Q: A tryptophan sits on a helix at one binding site of a PqqD family chaperone, a lasso peptide biosynthesis protein from Pseudonocardiaceae. The binder is a nanobody, numbered sequentially along its chain.

Target: MRLREDVSAVETDGGGVVLDGRAGTYWQLNNSGWLALNAVLQSGQDVAAATLVARYSVAYDKAIADVRSLIDRLFEAELVLR

Starting nanobody: QVQLQESGGGLVQAGGSLRLSCAKSGRTYDDYTLGWFRQAPGKEREFVAAIKRIGGRTNYADSVKGRFTILRDKGMNTAYLQMNSLEPEDTAVYYCAAIQFPRGSNRFLLFWGQGTQVTVSS

A model of the two together, with the target as the first chain:
């Protein structure tokens, strides 16, 4: 999974922003969402969930569910390619 | 740099036990998590267990709860995975991983070991 060529991801003080250069829209992510996005793009969903567990001391079952939801939303918004 | 070395894999009969070790060397940040992942042939790598350095909080995948225990030594450089009541579906290459968070950063660092084979025969 990777971002579309015309999608940009930019870190902010409170997390990050995903800019859809084609649609001219943007998504705001908090710190946990930003961490999850980067971990999914770098290493996949299981590592992303483990990274959330490591950072925020949440249960793995919650973390993996949240990561899967994030991935589903990215596909629905057409921000990512398989 | 961080280096991870796994040991303790091997062949065991169903119902048996193994203990995996992961020795971490190299640069350490204030907090980090050591964990185990596994990958069976033809499957994606999946989470097994993790333990935080600070506080010692543990997390387990549902498939191993009650059978596997993650531990670490007081020197904080070695994690262990005690695997009891092993089943043929536990057969996989087991990878140690280290997840670190540099101070003053929203980023993470991820390091992998080379993997150790665990084979559970019926």
């Amino acid at each position: 999974m990777r971002l579309r060529e015309d999608v940009s991801a930019v870190e902010t003080d409170g997390g990050g922003v995903v800019l859809d250069g084609r649609a001219g829209t943007y998504w705001q992510l908090n710190n946990s969402g930003w961490l999850a996005l980067n971990a999914v793009l770098q290493s996949g969903q299981d590592v992303a969930a483990a990274t959330l567990v490591a950072r925020y001391s949440v249960a793995y079952d919650k973390a993996i569910a949240d990561v899967r939801s994030l991935i589903d939303r990215l596909f629905e918004a057409e921000l990512v390619l398989r | 740099q961080v280096q991870l070395q796994e040991s303790g894999g091997g062949l065991v009969q169903a119902g048996g036990s193994l203990r995996l070790s992961c020795a971490k060397s190299g640069r350490t940040y204030d907090d980090y998590t050591l964990g185990w992942f596994r990958q069976a042939p033809g499957k994606e790598r999946e989470f097994v267990a993790a333990i935080k350095r600070i506080g010692g909080r543990t997390n387990y995948a549902d498939s191993v709860k009650g059978r596997f225990t993650i531990l670490r030594d007081k020197g904080m450089n070695t994690a262990y995975l005690q695997m009891n009541s092993l089943e043929p579906e536990d057969t996989a290459v087991y990878y140690c991983a280290a997840i670190q968070f540099p101070r003053g950063s929203n980023r993470f660092l991820l390091f992998w070991g080379q993997g150790t084979q665990v084979t559970v025969s019926s």

How do they meet?

A: The nanobody covers the helices near that tryptophan, target W34, and an adjoining loop. Every structure and outcome here comes from prediction, with no affinity measured.

Q: The first step makes the nanobody replacements K52→G and F101→N. What follows?

A: K52, in CDR2, hydrogen-bonds to target S57 and the A54 backbone; F101, in CDR3, rests against target L35, T51, A54 and R55. Predicted affinity decreases sharply, so the start remains the working design. No reliable pose emerges, perhaps because hydrogen bonds and nonpolar cover go together.

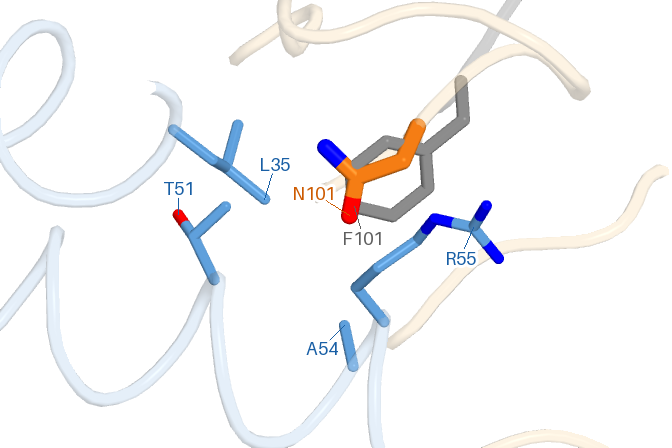
F101→N near target L35, T51, A54 and R55, with the old side chain gray, the new orange and target residues blue. These views use one predicted model apiece and draw its polar contacts as dashes; the description keeps to bonds found in a majority of the models.

Q: What about Y32→D in CDR1?

A: Y32 has no lasting target contact. The variant ranks better and becomes the working design. D32 makes none either, and binder K52 loses its bond to target S57, so the contacts leave the gain unexplained.

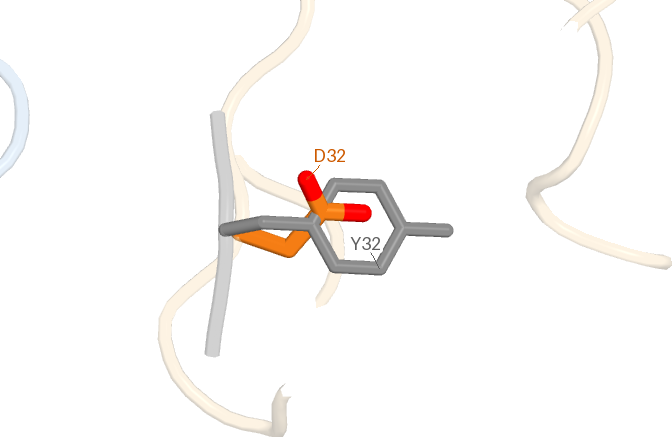
Y32→D, with no target residue near enough to draw.

Q: And K52→N with T58→P, both in CDR2?

A: K52 still bonds to the target's A54 backbone, while T58 has no stable contact. The pair is predicted to strengthen binding and is kept. N52 only grazes target V53, A54 and S57, P58 stays uninvolved, and binder N59 gains contact with target A59. Proline may stiffen the loop, but neither replacement is isolated.

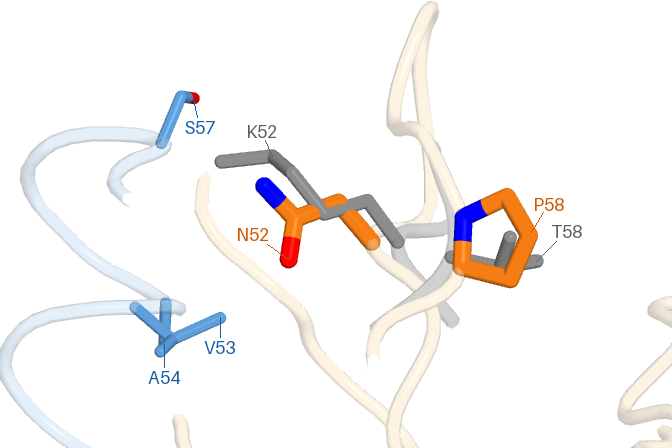
K52→N and T58→P near target V53, A54 and S57.

Q: How do F101→L and L110→V fare in CDR3?

A: F101 spans target L35, T51, A54 and R55; L110 brushes target S43 and V47. The variant ranks worse and is dropped. V110 remains peripheral, and the smaller L101 reaches only A54 and R55. Binder R45 gains bonds to target S43 and D46, but binder D31 loses a salt bridge to target R55 and binder F47 its backbone bond to D46, suggesting a shifted fit.

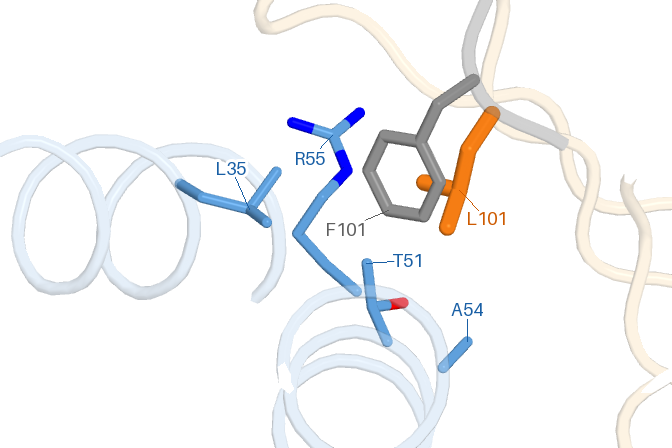
F101→L beside target L35, T51, A54 and R55.

Q: What happens with N59→R and F108→L?

A: N59, in CDR2, touches target V53, A59 and Y60 and bonds to the Y60 backbone. F108, in CDR3, covers target L35, A39 and T51. The pair is predicted to destabilize the complex severely and is discarded. No dependable pose results; arginine may crowd the loop, or leucine underfill the patch.

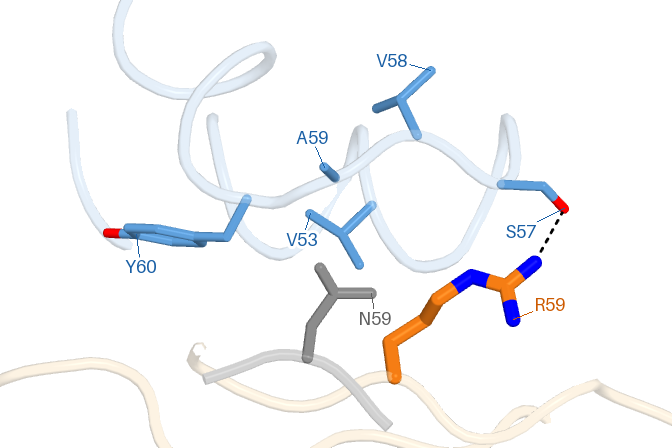
N59→R near target V53, A59 and Y60.

Q: Suppose F108→L comes with L110→Y?

A: F108 covers that same patch, and L110 skims target S43 and V47. This ranks far worse, with no trustworthy pose, and is set aside. The shared F108→L is a suspect, though tyrosine's bulk could also matter.

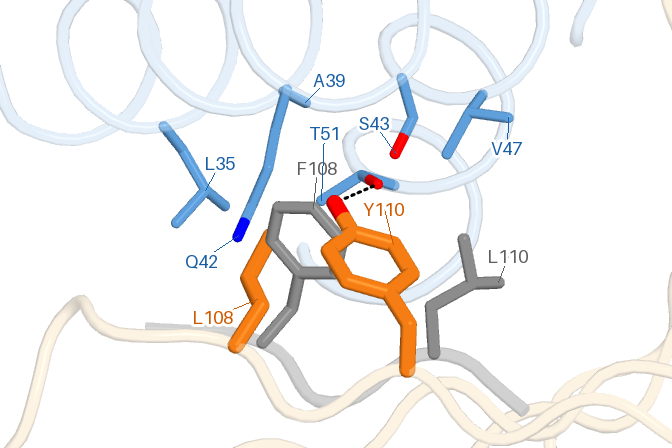
F108→L and L110→Y near target L35, A39, S43, V47 and T51.

Q: What of I99→Y with F101→E?

A: I99, in CDR3, lies against target A50, T51 and A54, which F101 partly shares. The combination is predicted to be very damaging and is dropped. Its placement is uncertain, but a charge and a bulky ring plausibly suit this largely nonpolar helix face poorly.

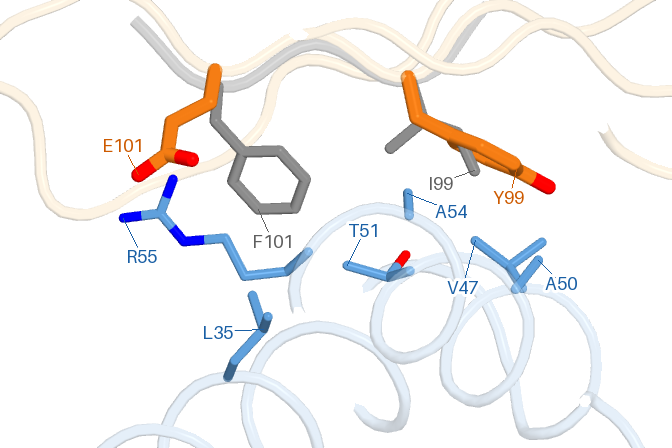
I99→Y and F101→E, overlaid on the earlier pose, near target A50, T51, A54 and R55.

Q: And I99→V with N106→Q?

A: I99 sits on that helix face, while N106, in CDR3, grazes target E11, N31 and L35. Predicted affinity decreases steeply, and the working design stands. Each replacement changes length by just one carbon, and without a credible pose the cause is unclear.

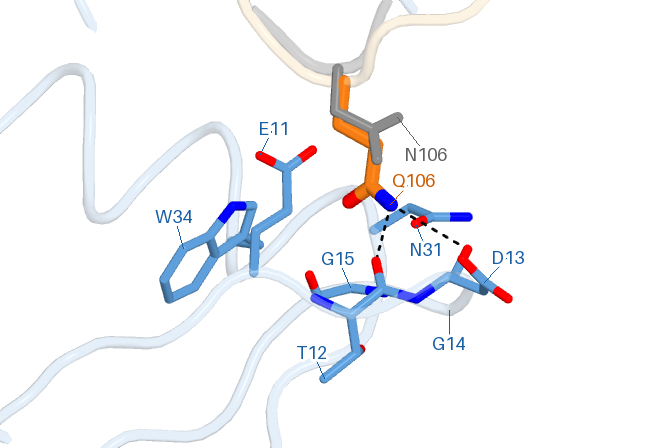
N106→Q near target E11, N31 and W34.

Q: How about N52→D and L110→R?

A: N52 lightly meets target V53, A54 and S57, and L110 target S43 and V47. The pair is predicted to weaken binding greatly and is rejected. No convincing pose forms, possibly because both put charges beside uncharged surface.

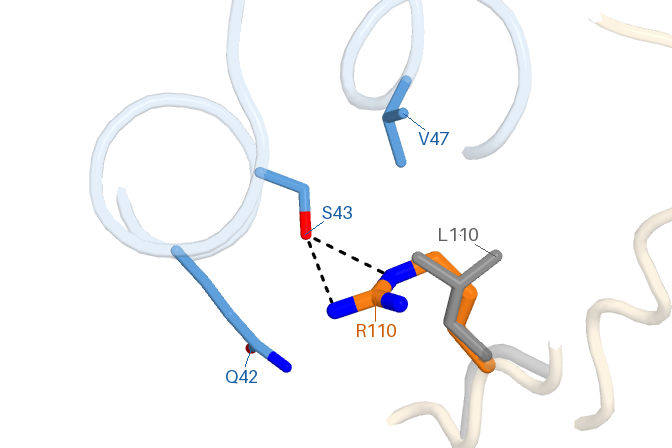
L110→R near target Q42, S43 and V47.

Q: What does T33→Y with I99→F do?

A: T33, in CDR1, rests on target A54, and I99 on A50, T51 and A54. The variant ranks far worse and is dropped. The pose is unresolved; alanines let a helix approach closely, which may leave too little room for both rings.

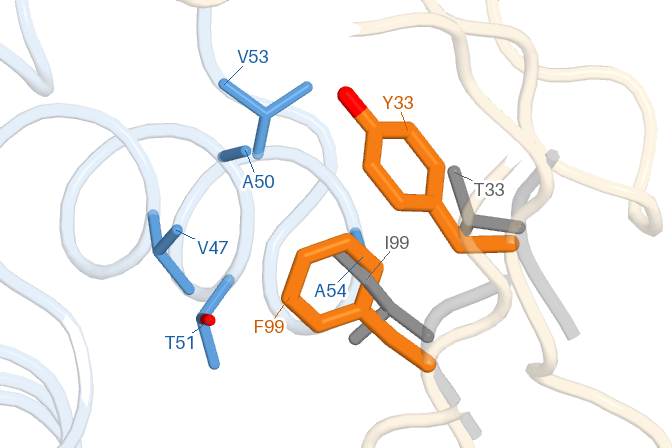
T33→Y and I99→F near target A50, T51 and A54.

Q: And S105→F with F108→S in CDR3?

A: S105 just reaches target R55, whereas F108 covers L35, A39 and T51. The complex is predicted to be strongly destabilized, so neither is kept. No firm pose appears. Serine probably cannot supply the lost packing, and a ring elsewhere need not compensate.

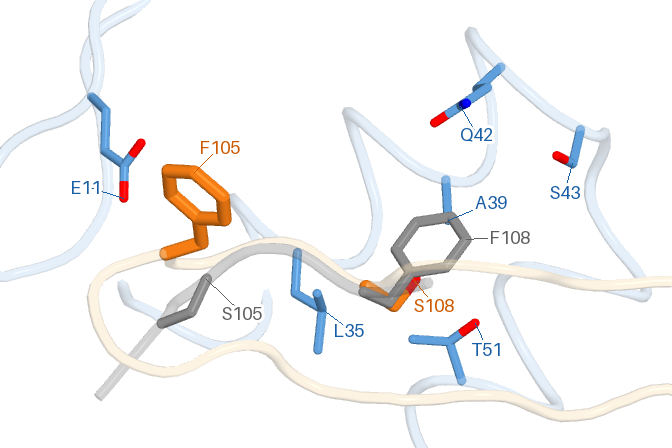
S105→F and F108→S near target L35, A39 and T51.

Q: What about reversing a CDR2 charge with R53→E?

A: Binder R53 has no persistent target contact. The replacement is predicted to be tolerated, ranking about level, and is not adopted. E53 also stays clear, which may explain the indifference, although binder D31 loses its bridge to target R55.

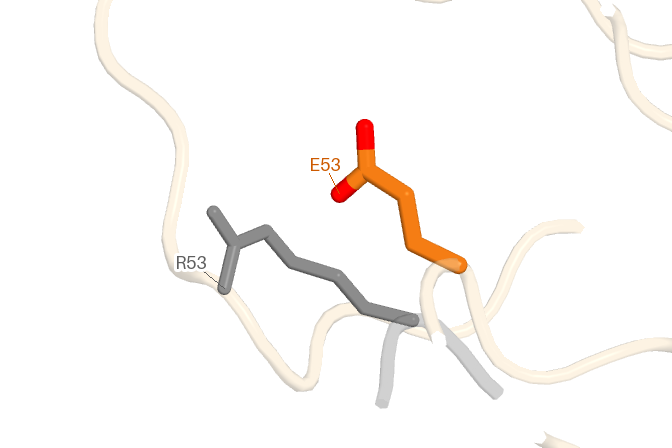
R53→E, with no target residue close enough to show.

Q: How does G56→D with F101→L turn out?

A: G56, in CDR2, has no steady partner; F101 spans target L35, T51, A54 and R55. Predicted affinity increases, making this the working design. D56 finds no partner, and L101 keeps A54 and R55. Binder R45 bonds to the target's S43 backbone and D46, and binder L110 settles on V47, while binder D31 and F47 lose their polar links. Much of this also happens when F101→L accompanies L110→V and ranks worse, so the accompanying replacement seems to matter, and leucine alone earns no credit.

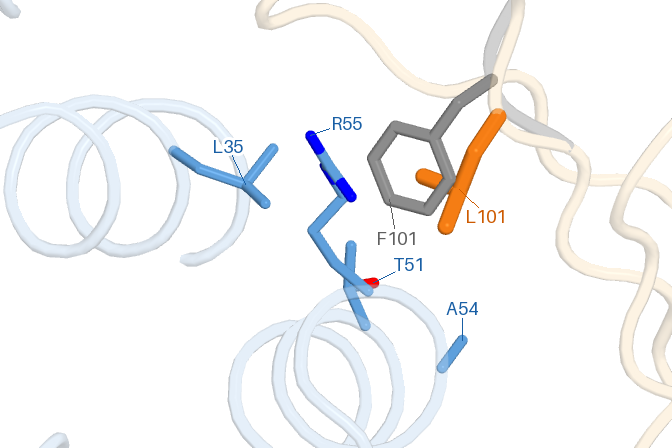
F101→L against target L35, T51, A54 and R55.

Q: What comes of T33→I with F108→L?

A: T33 touches target A54, and F108 now covers A39 and T51. The pair is predicted to be highly damaging and is discarded. Again F108→L accompanies an unreliable pose, hinting that the ring matters, though isoleucine might also crowd A54.

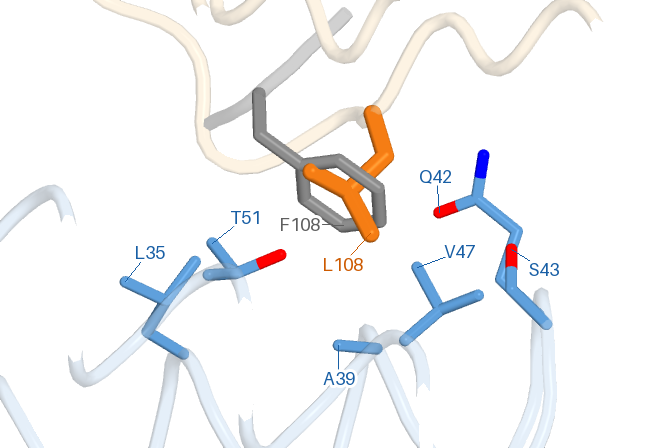
F108→L near target A39 and T51.

Q: And R57→Y in CDR2 with L110→F?

A: Binder R57 touches and hydrogen-bonds to target S57; L110 rests on target V47. The variant ranks far worse and is dropped. Yet Y57 bonds to the backbone of target S57, V58 and A59, and F110 keeps V47. Binder R45 loses its bond to target S43, but the contacts hardly explain so large a fall.

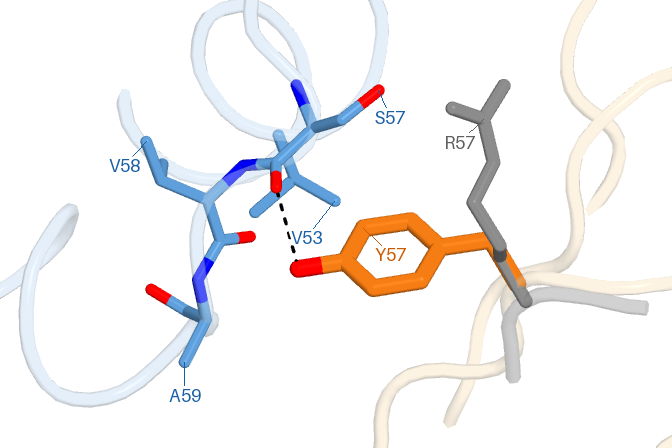
R57→Y near target S57, V58 and A59.

Q: What about I99→W with L110→I?

A: I99 meets target A50 and T51, and L110 target V47. The pair is predicted to weaken binding and is not kept. W99 adds target A54 and a hydrogen bond to T51, but I110 only skims V47 and T51. Binder D31 and F47 regain their polar links while R45 loses its bonds to target S43 and D46, so the indole may displace the nanobody slightly.

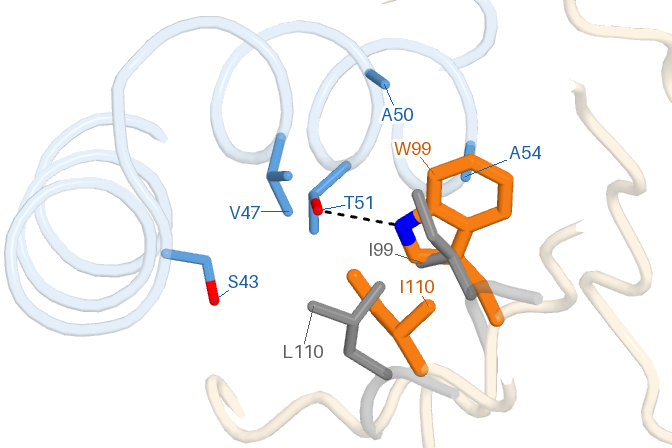
I99→W and L110→I near target V47, A50, T51 and A54.

Q: How do N106→T and R107→K fare in CDR3?

A: N106 hydrogen-bonds to target N31, and R107 forms a salt bridge with target E11. Predicted affinity is essentially unchanged, and the working design stays. K107 has no lasting contact, but T106 bonds to E11, perhaps offsetting the loss.

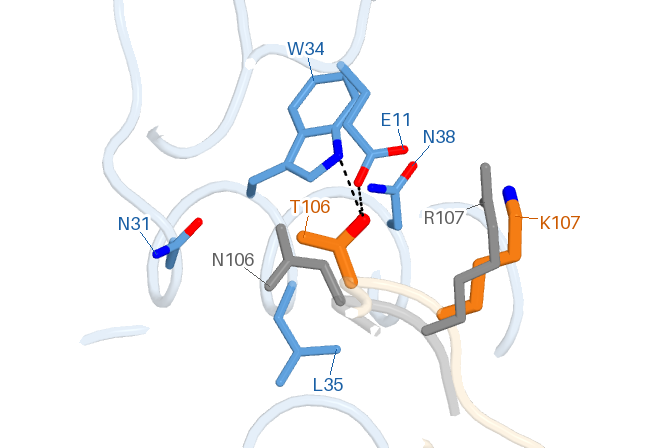
N106→T and R107→K near target E11, N31 and W34.

Q: And R57→N with F108→Y?

A: R57 bonds to target S57, and F108 covers target A39 and T51. Predicted affinity decreases greatly, and the pair is dropped. With no secure pose, either asparagine's shorter reach or tyrosine's added hydroxyl could be responsible.

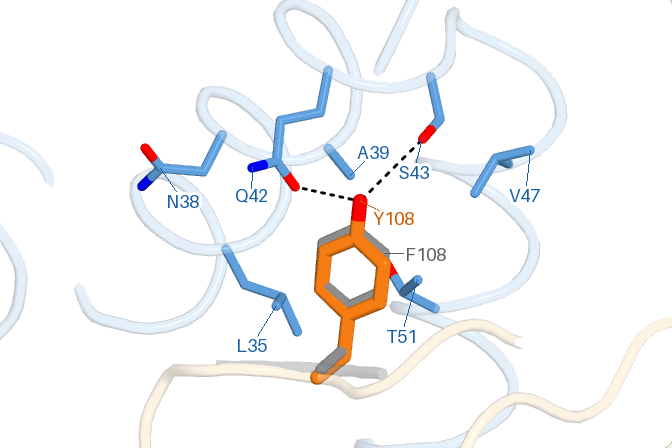
F108→Y near target L35, A39 and T51.

Q: Which design ranks best overall?

A: The one carrying Y32→D, K52→N, G56→D, T58→P and F101→L. It ranks far better than the start, with a moderately confident predicted interface.

Final nanobody: QVQLQESGGGLVQAGGSLRLSCAKSGRTYDDDTLGWFRQAPGKEREFVAAINRIGDRPNYADSVKGRFTILRDKGMNTAYLQMNSLEPEDTAVYYCAAIQLPRGSNRFLLFWGQGTQVTVSS

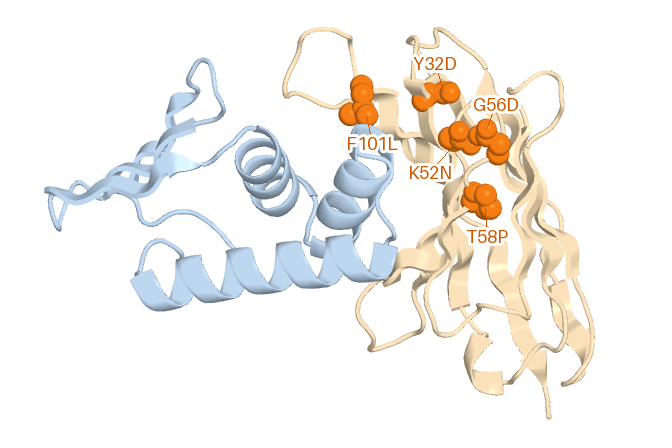
The final complex, target pale blue and binder pale orange, with side chains changed from the start as orange spheres.

Q: What does this target want from a binder?

A: The predictions favor close nonpolar cover of its helices: binder F108 on target A39 and T51, I99 on A50 and T51, leucine or phenylalanine at 101 on A54 and R55, and compact T33 on A54. Binder F37, L110 and W112 surround target V47, while binder F47 meets A50 and Y60.

Around that core, they favor polar partners: binder R45 for target D46, K65 for D61, R57 for S57, N59 for the Y60 backbone, and a hydrogen-bond donor at 106 or 107 for E11. Gains come with replacements at binder 32, 52, 56 and 58, which touch the target little or not at all in the final design.

They disfavor replacing F108 or I99, enlarging T33, and putting strongly polar side chains at 101 or bulky ones at 110, though each warning rests on paired replacements.